Nanobody design against a RimI-like acetylase

The surface that the nanobody covers on its target, a ribosomal protein S18 acetylase RimI-like enzyme, is assembled from helices, strands and loops drawn from several stretches of the chain. It mixes aliphatic and aromatic side chains with polar groups. All structures and outcomes described here are computed predictions, and none has been tested in the laboratory.

Target sequence: MTVPTTLQTRDGEMTLRYSELGDIDTILQLLADDPVSALRGDTARPEDRPAYEKAFHAIATTPANALLVVVAPSGDVVATMQLTAIPGMARRGSHRLQVEAVRVAASQRSSGIGGAMMRWVIDTAAPTLGASLIQLTSDEARTDAHRFYTKLGFEASHIGFKYSVEL

Starting nanobody: QVQLQESGGGLVQAGGSLRLSCAASGSTISTYPMGWYRQAPGKQRELVAVIFGGSIYYADSVKGRFTISRDNAKNTVYLQMDSLRPEDTAVYYCNAIQGLRFNDSYWGQGTQVTVSS

The predicted pose of the binder on its target:
């Protein structure tokens, strides 16, 4: 199995690939184009660009992490997601695949890109890694996302807790 | 850099068994998802089994017949193939993936398995 790979969507074939440095502006726009993210201050400010470039490089040099994008036939980046392979002691030391920051451009939200992305994670990425569990969290305000993941077979079996650390 | 060498292929009658070995050098296999893939003539290479940490995956076509294992002291991954069928005939490749770097994976040269009816 390789990346880039083709995803089948209602609007045709799209390409799933690793992000590149030139994708940063589009990825930030995808992350910011969301009411929940905007309330948290994810607004893609220019003064924050050096921090995002450092994060991109940290991800690119961390083997257990991947920042992926989906590219339409036009060449436009229309979706993004981030994956983390997590070793653990539970389940006889099995690995988990964490999915974060799944975003699809507003213009493409009816094309099935999100479903195609997640089916690739379930049917291809996880088996290739020997990962027996795929996990994610979703903000409790994102009720459409909750329905989306439930239809894909995810179970909302746990409560997520966050603690803000002052640095 | 990881270097992988498969061995143990050959000709076997249907119902028989073979054990494939994948000896690794250059790095420790415990830090990689280690997989077996196979490619029959005219077909795409397909995933057979993966071992990584305590996790093991098998393709549906081989569940119950094939067993993947590793020996960290010998830096070697094995594929025990039992109850072989003619459709298992293929070149078998060992593969190591560095985390989520699928394109930076390492491949062996392959070992031929032929199952006669």
């Amino acid at each position: 199995m390789t990346v880039p790979t083709t995803l089948q969507t209602r609007d045709g074939e799209m390409t799933l690939r690793y992000s590149e440095l030139g994708d940063i502006d589009t990825i930030l726009q995808l992350l910011a184009d969301d009411p929940v993210s905007a309330l948290r201050g994810d607004t893609a400010r220019p003064e924050d660009r050096p921090a995002y470039e450092k994060a991109f490089h940290a991800i690119a040099t961390t083997p257990a992490n991947a920042l992926l994008v989906v590219v339409a036939p036009s060449g436009d980046v229309v979706a993004t997601m981030q994956l983390t392979a997590i070793p653990g002691m539970a389940r006889r030391g099995s690995h988990r695949l964490q999915v974060e920051a799944v975003r699809v451009a507003a213009s493409q939200r009816s094309s099935g890109i999100g479903g195609a992305m997640m089916r690739w994670v379930i049917d291809t990425a996880a088996p290739t890694l020997g990962a027996s569990l795929i996990q994610l969290t979703s903000d409790e305000a994102r009720t459409d996302a909750h329905r989306f993941y439930t239809k894909l077979g995810f179970e909302a079996s746990h409560i997520g807790f966050k603690y803000s650390v002052e640095l | 850099q990881v270097q992988l060498q498969e061995s143990g292929g050959g000709l076997v009658q249907a119902g028989g068994s073979l054990r494939l070995s994948c000896a690794a050098s250059g790095s420790t296999i415990s830090t990689y998802p280690m997989g077996w893939y196979r490619q029959a003539p005219g077909k795409q290479r397909e995933l057979v089994a993966v071992i990584f940490g305590g996790s093991i995956y098998y393709a549906d076509s081989v569940k119950g017949r094939f067993t993947i294992s590793r020996d960290n002291a010998k830096n070697t991954v094995y594929l025990q193939m039992d109850s072989l069928r003619p459709e298992d005939t293929a070149v078998y490749y060992c593969n190591a993936i560095q985390g989520l770097r699928f394109n930076d994976s390492y491949w062996g040269q392959g070992t031929q398995v032929t199952v006669s009816s």

Residues are numbered sequentially along each chain, without an antibody numbering scheme. Each design makes one mutation in the running best and is compared with it. The running best is initially the starting nanobody, which has no reliably predicted position on the target, so its contacts are unknown.

The first design, F102H, replaces a phenylalanine in the binder's third complementarity-determining region (CDR3) with the smaller, more polar histidine. Predicted affinity is lower. The variant cannot be placed reliably either, so no contact explains the loss.

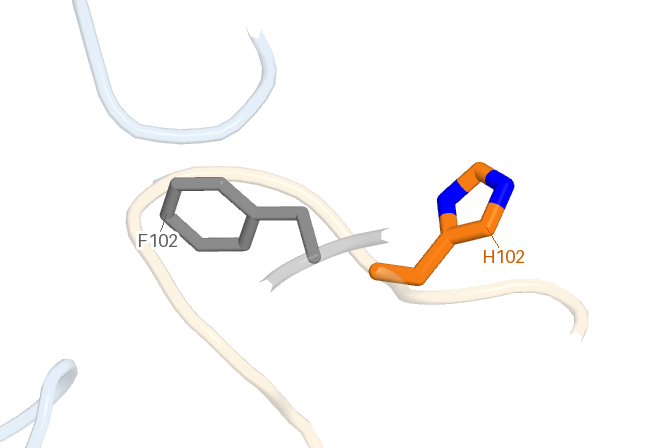
F102H, with the old binder laid onto the new pose, the old side chain gray and the new one orange; target residues, blue in other close-ups, are too distant to be drawn. Throughout, dashed lines are the polar contacts of just the one model drawn; the text follows the consensus of the predictions, so the two can differ.

G54S adds a small hydroxyl-bearing side chain to a CDR2 glycine with no known partner. The result is a predicted loss, and the binding mode remains uncertain. Glycine may allow a backbone conformation that serine adopts less easily.

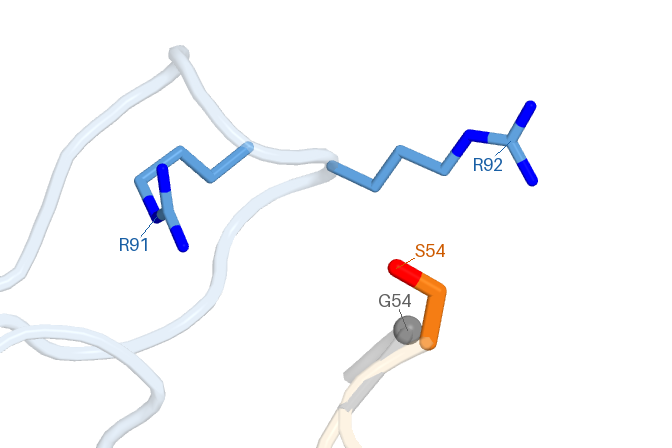
G54S beside target R91 and R92, with the old binder laid onto the new pose.

G53S makes the same exchange at the neighbouring glycine, whose contacts are also unknown. Predicted affinity is essentially unchanged, and the mutation is not kept. Serine seems tolerated here, although it does nothing to settle the complex.

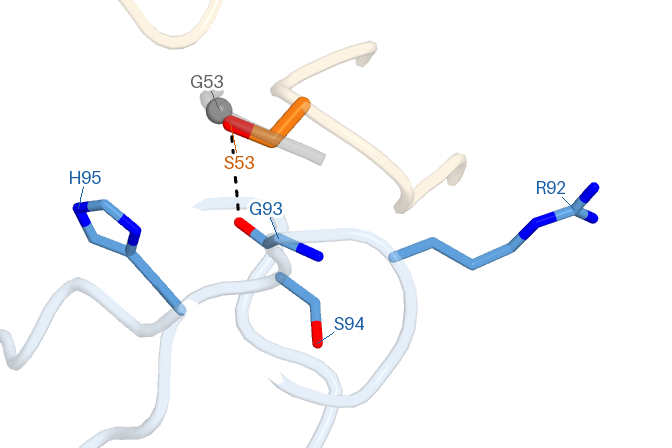
G53S with target R92, G93, S94 and H95.

G54T returns to binder position 54 with a β-branched threonine. Predicted affinity is lower, with no dependable contacts to inspect. Since serine also loses here, the position may prefer to have no side chain.

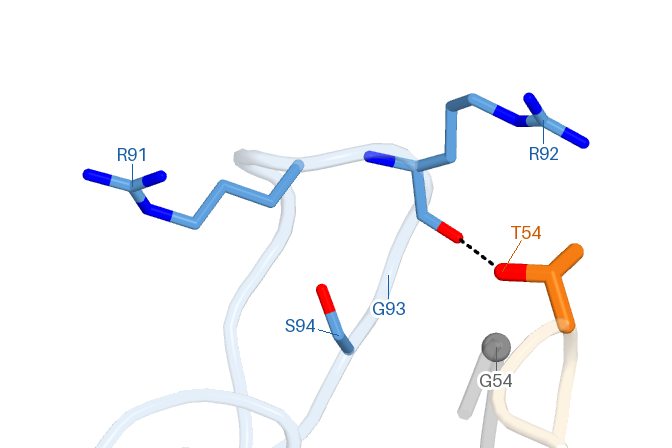
G54T with target R91, R92, G93 and S94.

G99I puts a bulky hydrocarbon on a CDR3 glycine whose surroundings are unresolved. It brings a predicted loss and leaves the nanobody without a clear placement. Crowding or reduced loop flexibility are possible causes.

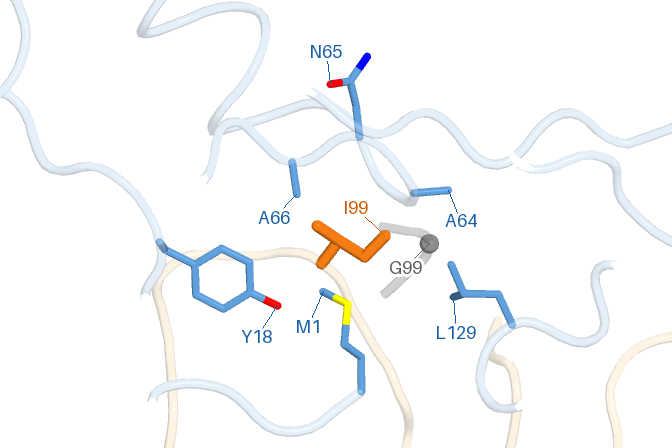
G99I near target Y18, A64, N65, A66 and L129, with the old binder laid onto the new pose.

G99R gives the same glycine a long, positively charged side chain. Predicted affinity is again lower, and the complex is still ill defined. That two such different residues lose suggests a problem of space or backbone geometry more than of polarity.

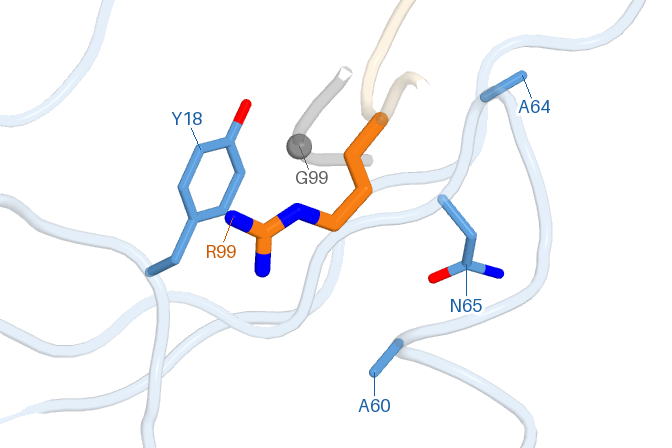
G99R near target Y18, A60, A64 and N65, with the old binder laid onto the new pose.

N103W exchanges a CDR3 asparagine, with no assigned contacts, for a large aromatic residue. The outcome is a predicted loss. The tryptophan cannot be located against the target with any certainty, which leaves the cause open.

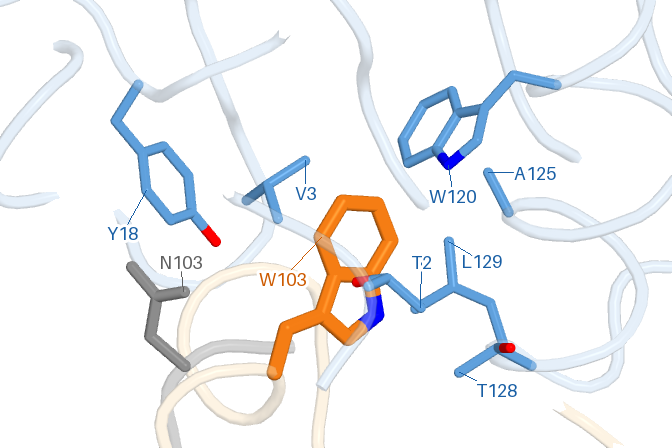
N103W among target T2, V3, Y18, W120 and T128, with the old binder laid onto the new pose.

F52L turns a CDR2 phenylalanine of unknown contacts into an aliphatic leucine. Predicted affinity stays about level, and the starting nanobody remains the running best. The leucine rests against target H95, suggesting that either hydrophobic side chain can be accommodated.

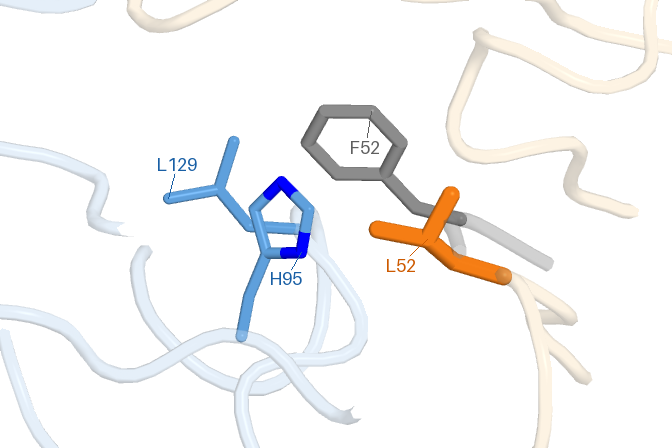
F52L with target H95 and L129.

F102V shortens the still unplaced CDR3 phenylalanine while keeping it nonpolar. Predicted affinity is lower, and no trustworthy interface emerges. Taken with F102H, this suggests that the position needs both size and hydrophobicity.

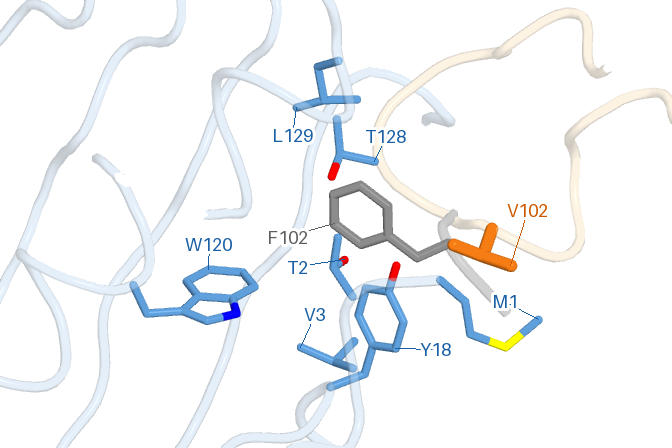
F102V with target T2, Y18, W120, T128 and L129.

T31I replaces a CDR1 threonine, which has no established partner, with isoleucine, keeping the branch and removing the hydroxyl. This gives a predicted gain and becomes the running best. Contacts can now be described elsewhere on the nanobody, but I31 makes no consistent contact with the target. Its effect may be indirect, perhaps through loop conformation.

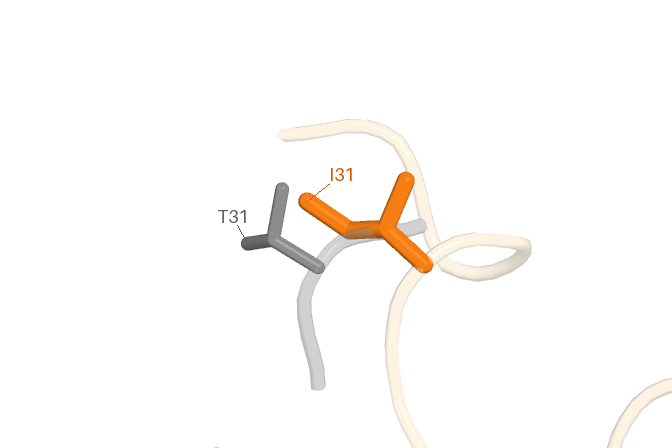
T31I, with no target residue near enough to be drawn.

With T31I carried forward, N103I alters a CDR3 asparagine that now hydrogen-bonds to the backbone of target V3. Predicted affinity is much lower, and the binding mode becomes uncertain again. An isoleucine side chain cannot make that bond, and the earlier loss with tryptophan also fits a preference for a compact polar residue.

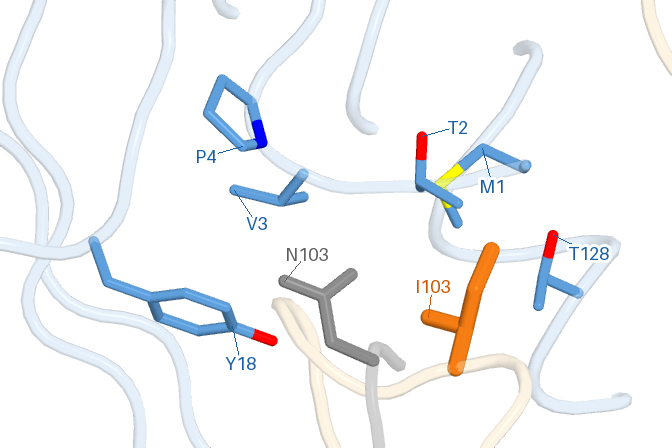
N103I laid onto the earlier design's pose, near target T2, V3, P4, Y18 and T128.

G99L enlarges the CDR3 glycine, which in the running best only grazes target P63, A64 and L129. A large predicted loss follows, along with the loss of a defined complex. Leucine joins isoleucine and arginine in faring worse than glycine, which probably matters for its small size or the turn it permits.

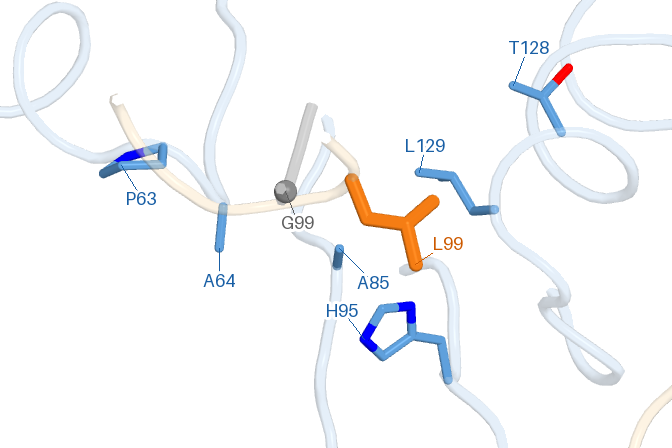
G99L laid onto the earlier design's pose, near target P63, A64, A85, H95 and L129.

V50L adds one carbon to a CDR2 valine that lies against target T128. Predicted affinity is far lower, and the leucine has no reliable contacts. The site may be too snug for a longer, differently branched side chain.

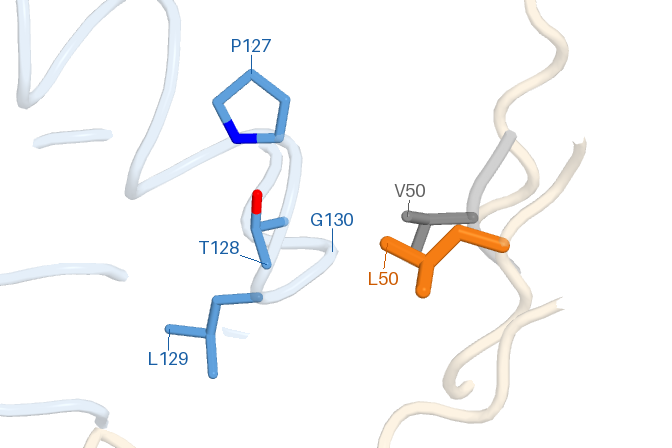
V50L with target P127, T128, L129 and G130.

L100Q places a polar amide at a CDR3 leucine surrounded by target A64, N65, A66, L83, T84, A85 and L129. The leucine's backbone hydrogen-bonds to target Y18 and to the backbone of target P63. The predicted loss is large, and the nanobody no longer has a clear placement. This mostly nonpolar pocket probably cannot repay the cost of stripping water from glutamine.

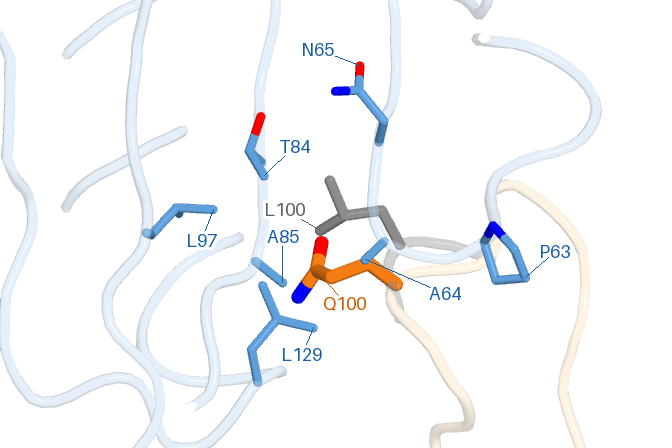
L100Q laid onto the earlier design's pose, among target P63, A64, N65, T84, A85, L97 and L129.

I97L moves the branch point of a CDR3 isoleucine that makes only glancing contact with target T128 and L129. Predicted affinity is higher, and T31I/I97L becomes the running best. The new leucine packs against both target residues. Elsewhere, binder L100 now reaches the target's own L97, while binder F102 leaves target L129 and gains target W120 and A125. Because the two side chains are isomers, the gain probably reflects shape, which may let CDR3 seat more closely.

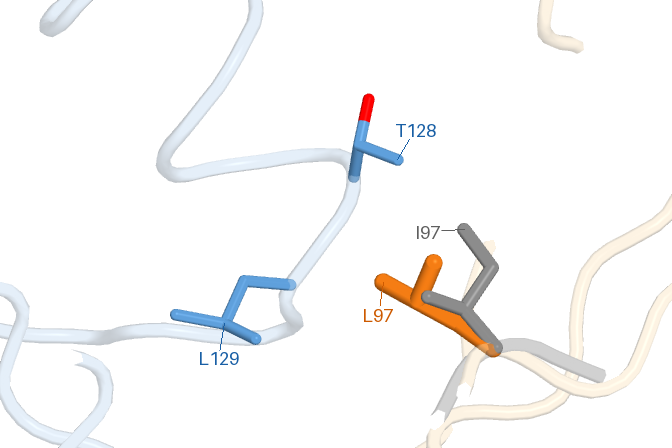
I97L with target T128 and L129.

L100R introduces a charge at the CDR3 leucine, which retains its backbone hydrogen bonds and fills the pocket that now includes target L97. Predicted affinity is much lower, and the arginine cannot be placed with confidence. As with glutamine, burying a polar group is the likely cost, here compounded by extra length.

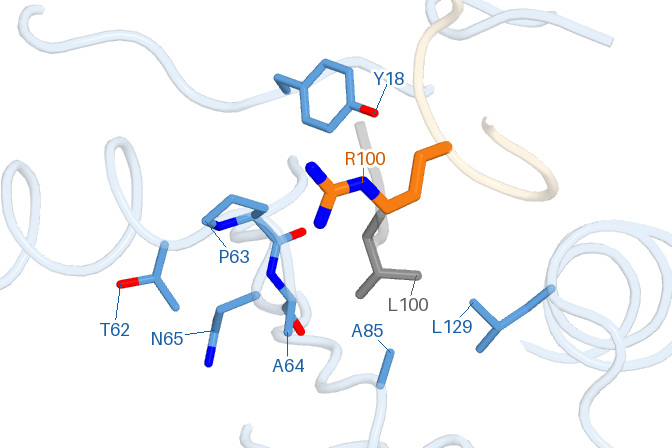
L100R laid onto the earlier design's pose, among target Y18, P63, A64, N65, A85 and L129.

P33T replaces a CDR1 proline that sits against target H95 and L129. The predicted gain is large, and the mutation joins the running best. Threonine gives up H95 but still touches L129 and adds a hydrogen bond to its backbone. Proline has no hydrogen-bond donor, so supplying one beside the target backbone may explain the gain, although CDR3 contacts shift too. Binder Q98, F102 and N103 gain contacts with target P63, T2 and Y18, respectively. Binder L97 loses target L129, and binder N103 loses its bond to target V3, which therefore seems dispensable in this design.

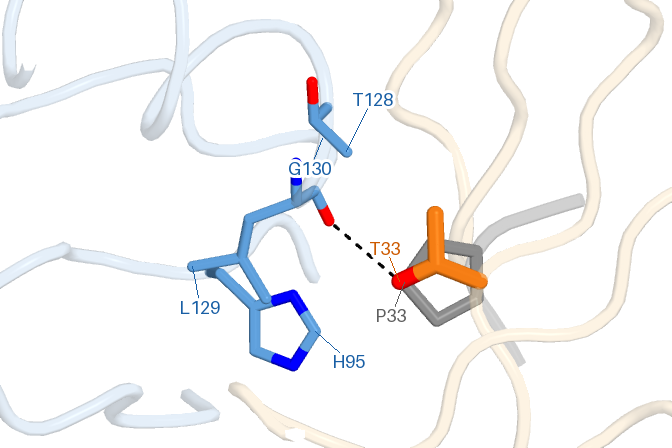
P33T with target H95, T128, L129 and G130.

The best design overall is T31I/P33T/I97L, with a confidently modelled interface and far higher predicted affinity than the starting nanobody.

Final nanobody: QVQLQESGGGLVQAGGSLRLSCAASGSTISIYTMGWYRQAPGKQRELVAVIFGGSIYYADSVKGRFTISRDNAKNTVYLQMDSLRPEDTAVYYCNALQGLRFNDSYWGQGTQVTVSS

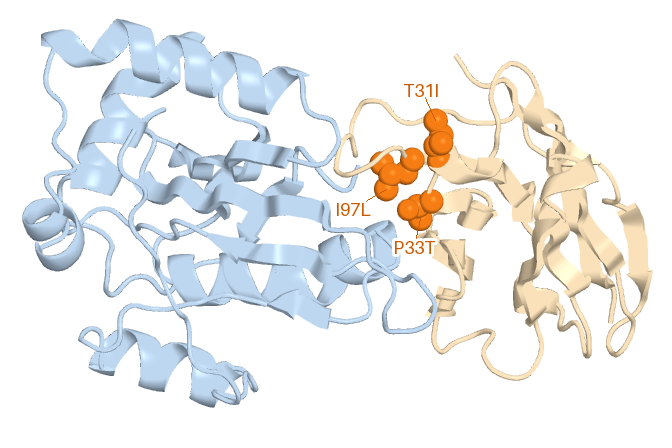
The final complex, with the target pale blue, the binder pale orange and the side chains of T31I/P33T/I97L as orange spheres.

Against this target, the predictions favor a hydrophobic CDR3 held by backbone hydrogen bonds. Binder L100 fills the pocket around target A66, L83, A85, L97 and L129, while its backbone bonds to target Y18 and P63. Binder F102 lays a large nonpolar ring against target T2, W120, A125 and T128, and its backbone also bonds to Y18. Leucine is preferred to isoleucine at binder position 97, beside target T128. In CDR1, the favored residues are threonine at 33, bonding to the backbone of target L129, and isoleucine at 31, for reasons the contacts do not reveal.

CDR2 and the framework complete the modelled interface. Binder F52 meets target S94 and H95, the backbone of binder G54 bonds to target R92, and binder S55 bonds to the backbone of target G130. Binder L47 and Y57, which like S55 are never varied, rest on target P127. The predictions favor keeping glycine at binder positions 54 and 99, and they argue against polarity or charge at 100, a smaller or more polar residue at 102, a bulky hydrophobe at 103, and lengthening the valine at 50.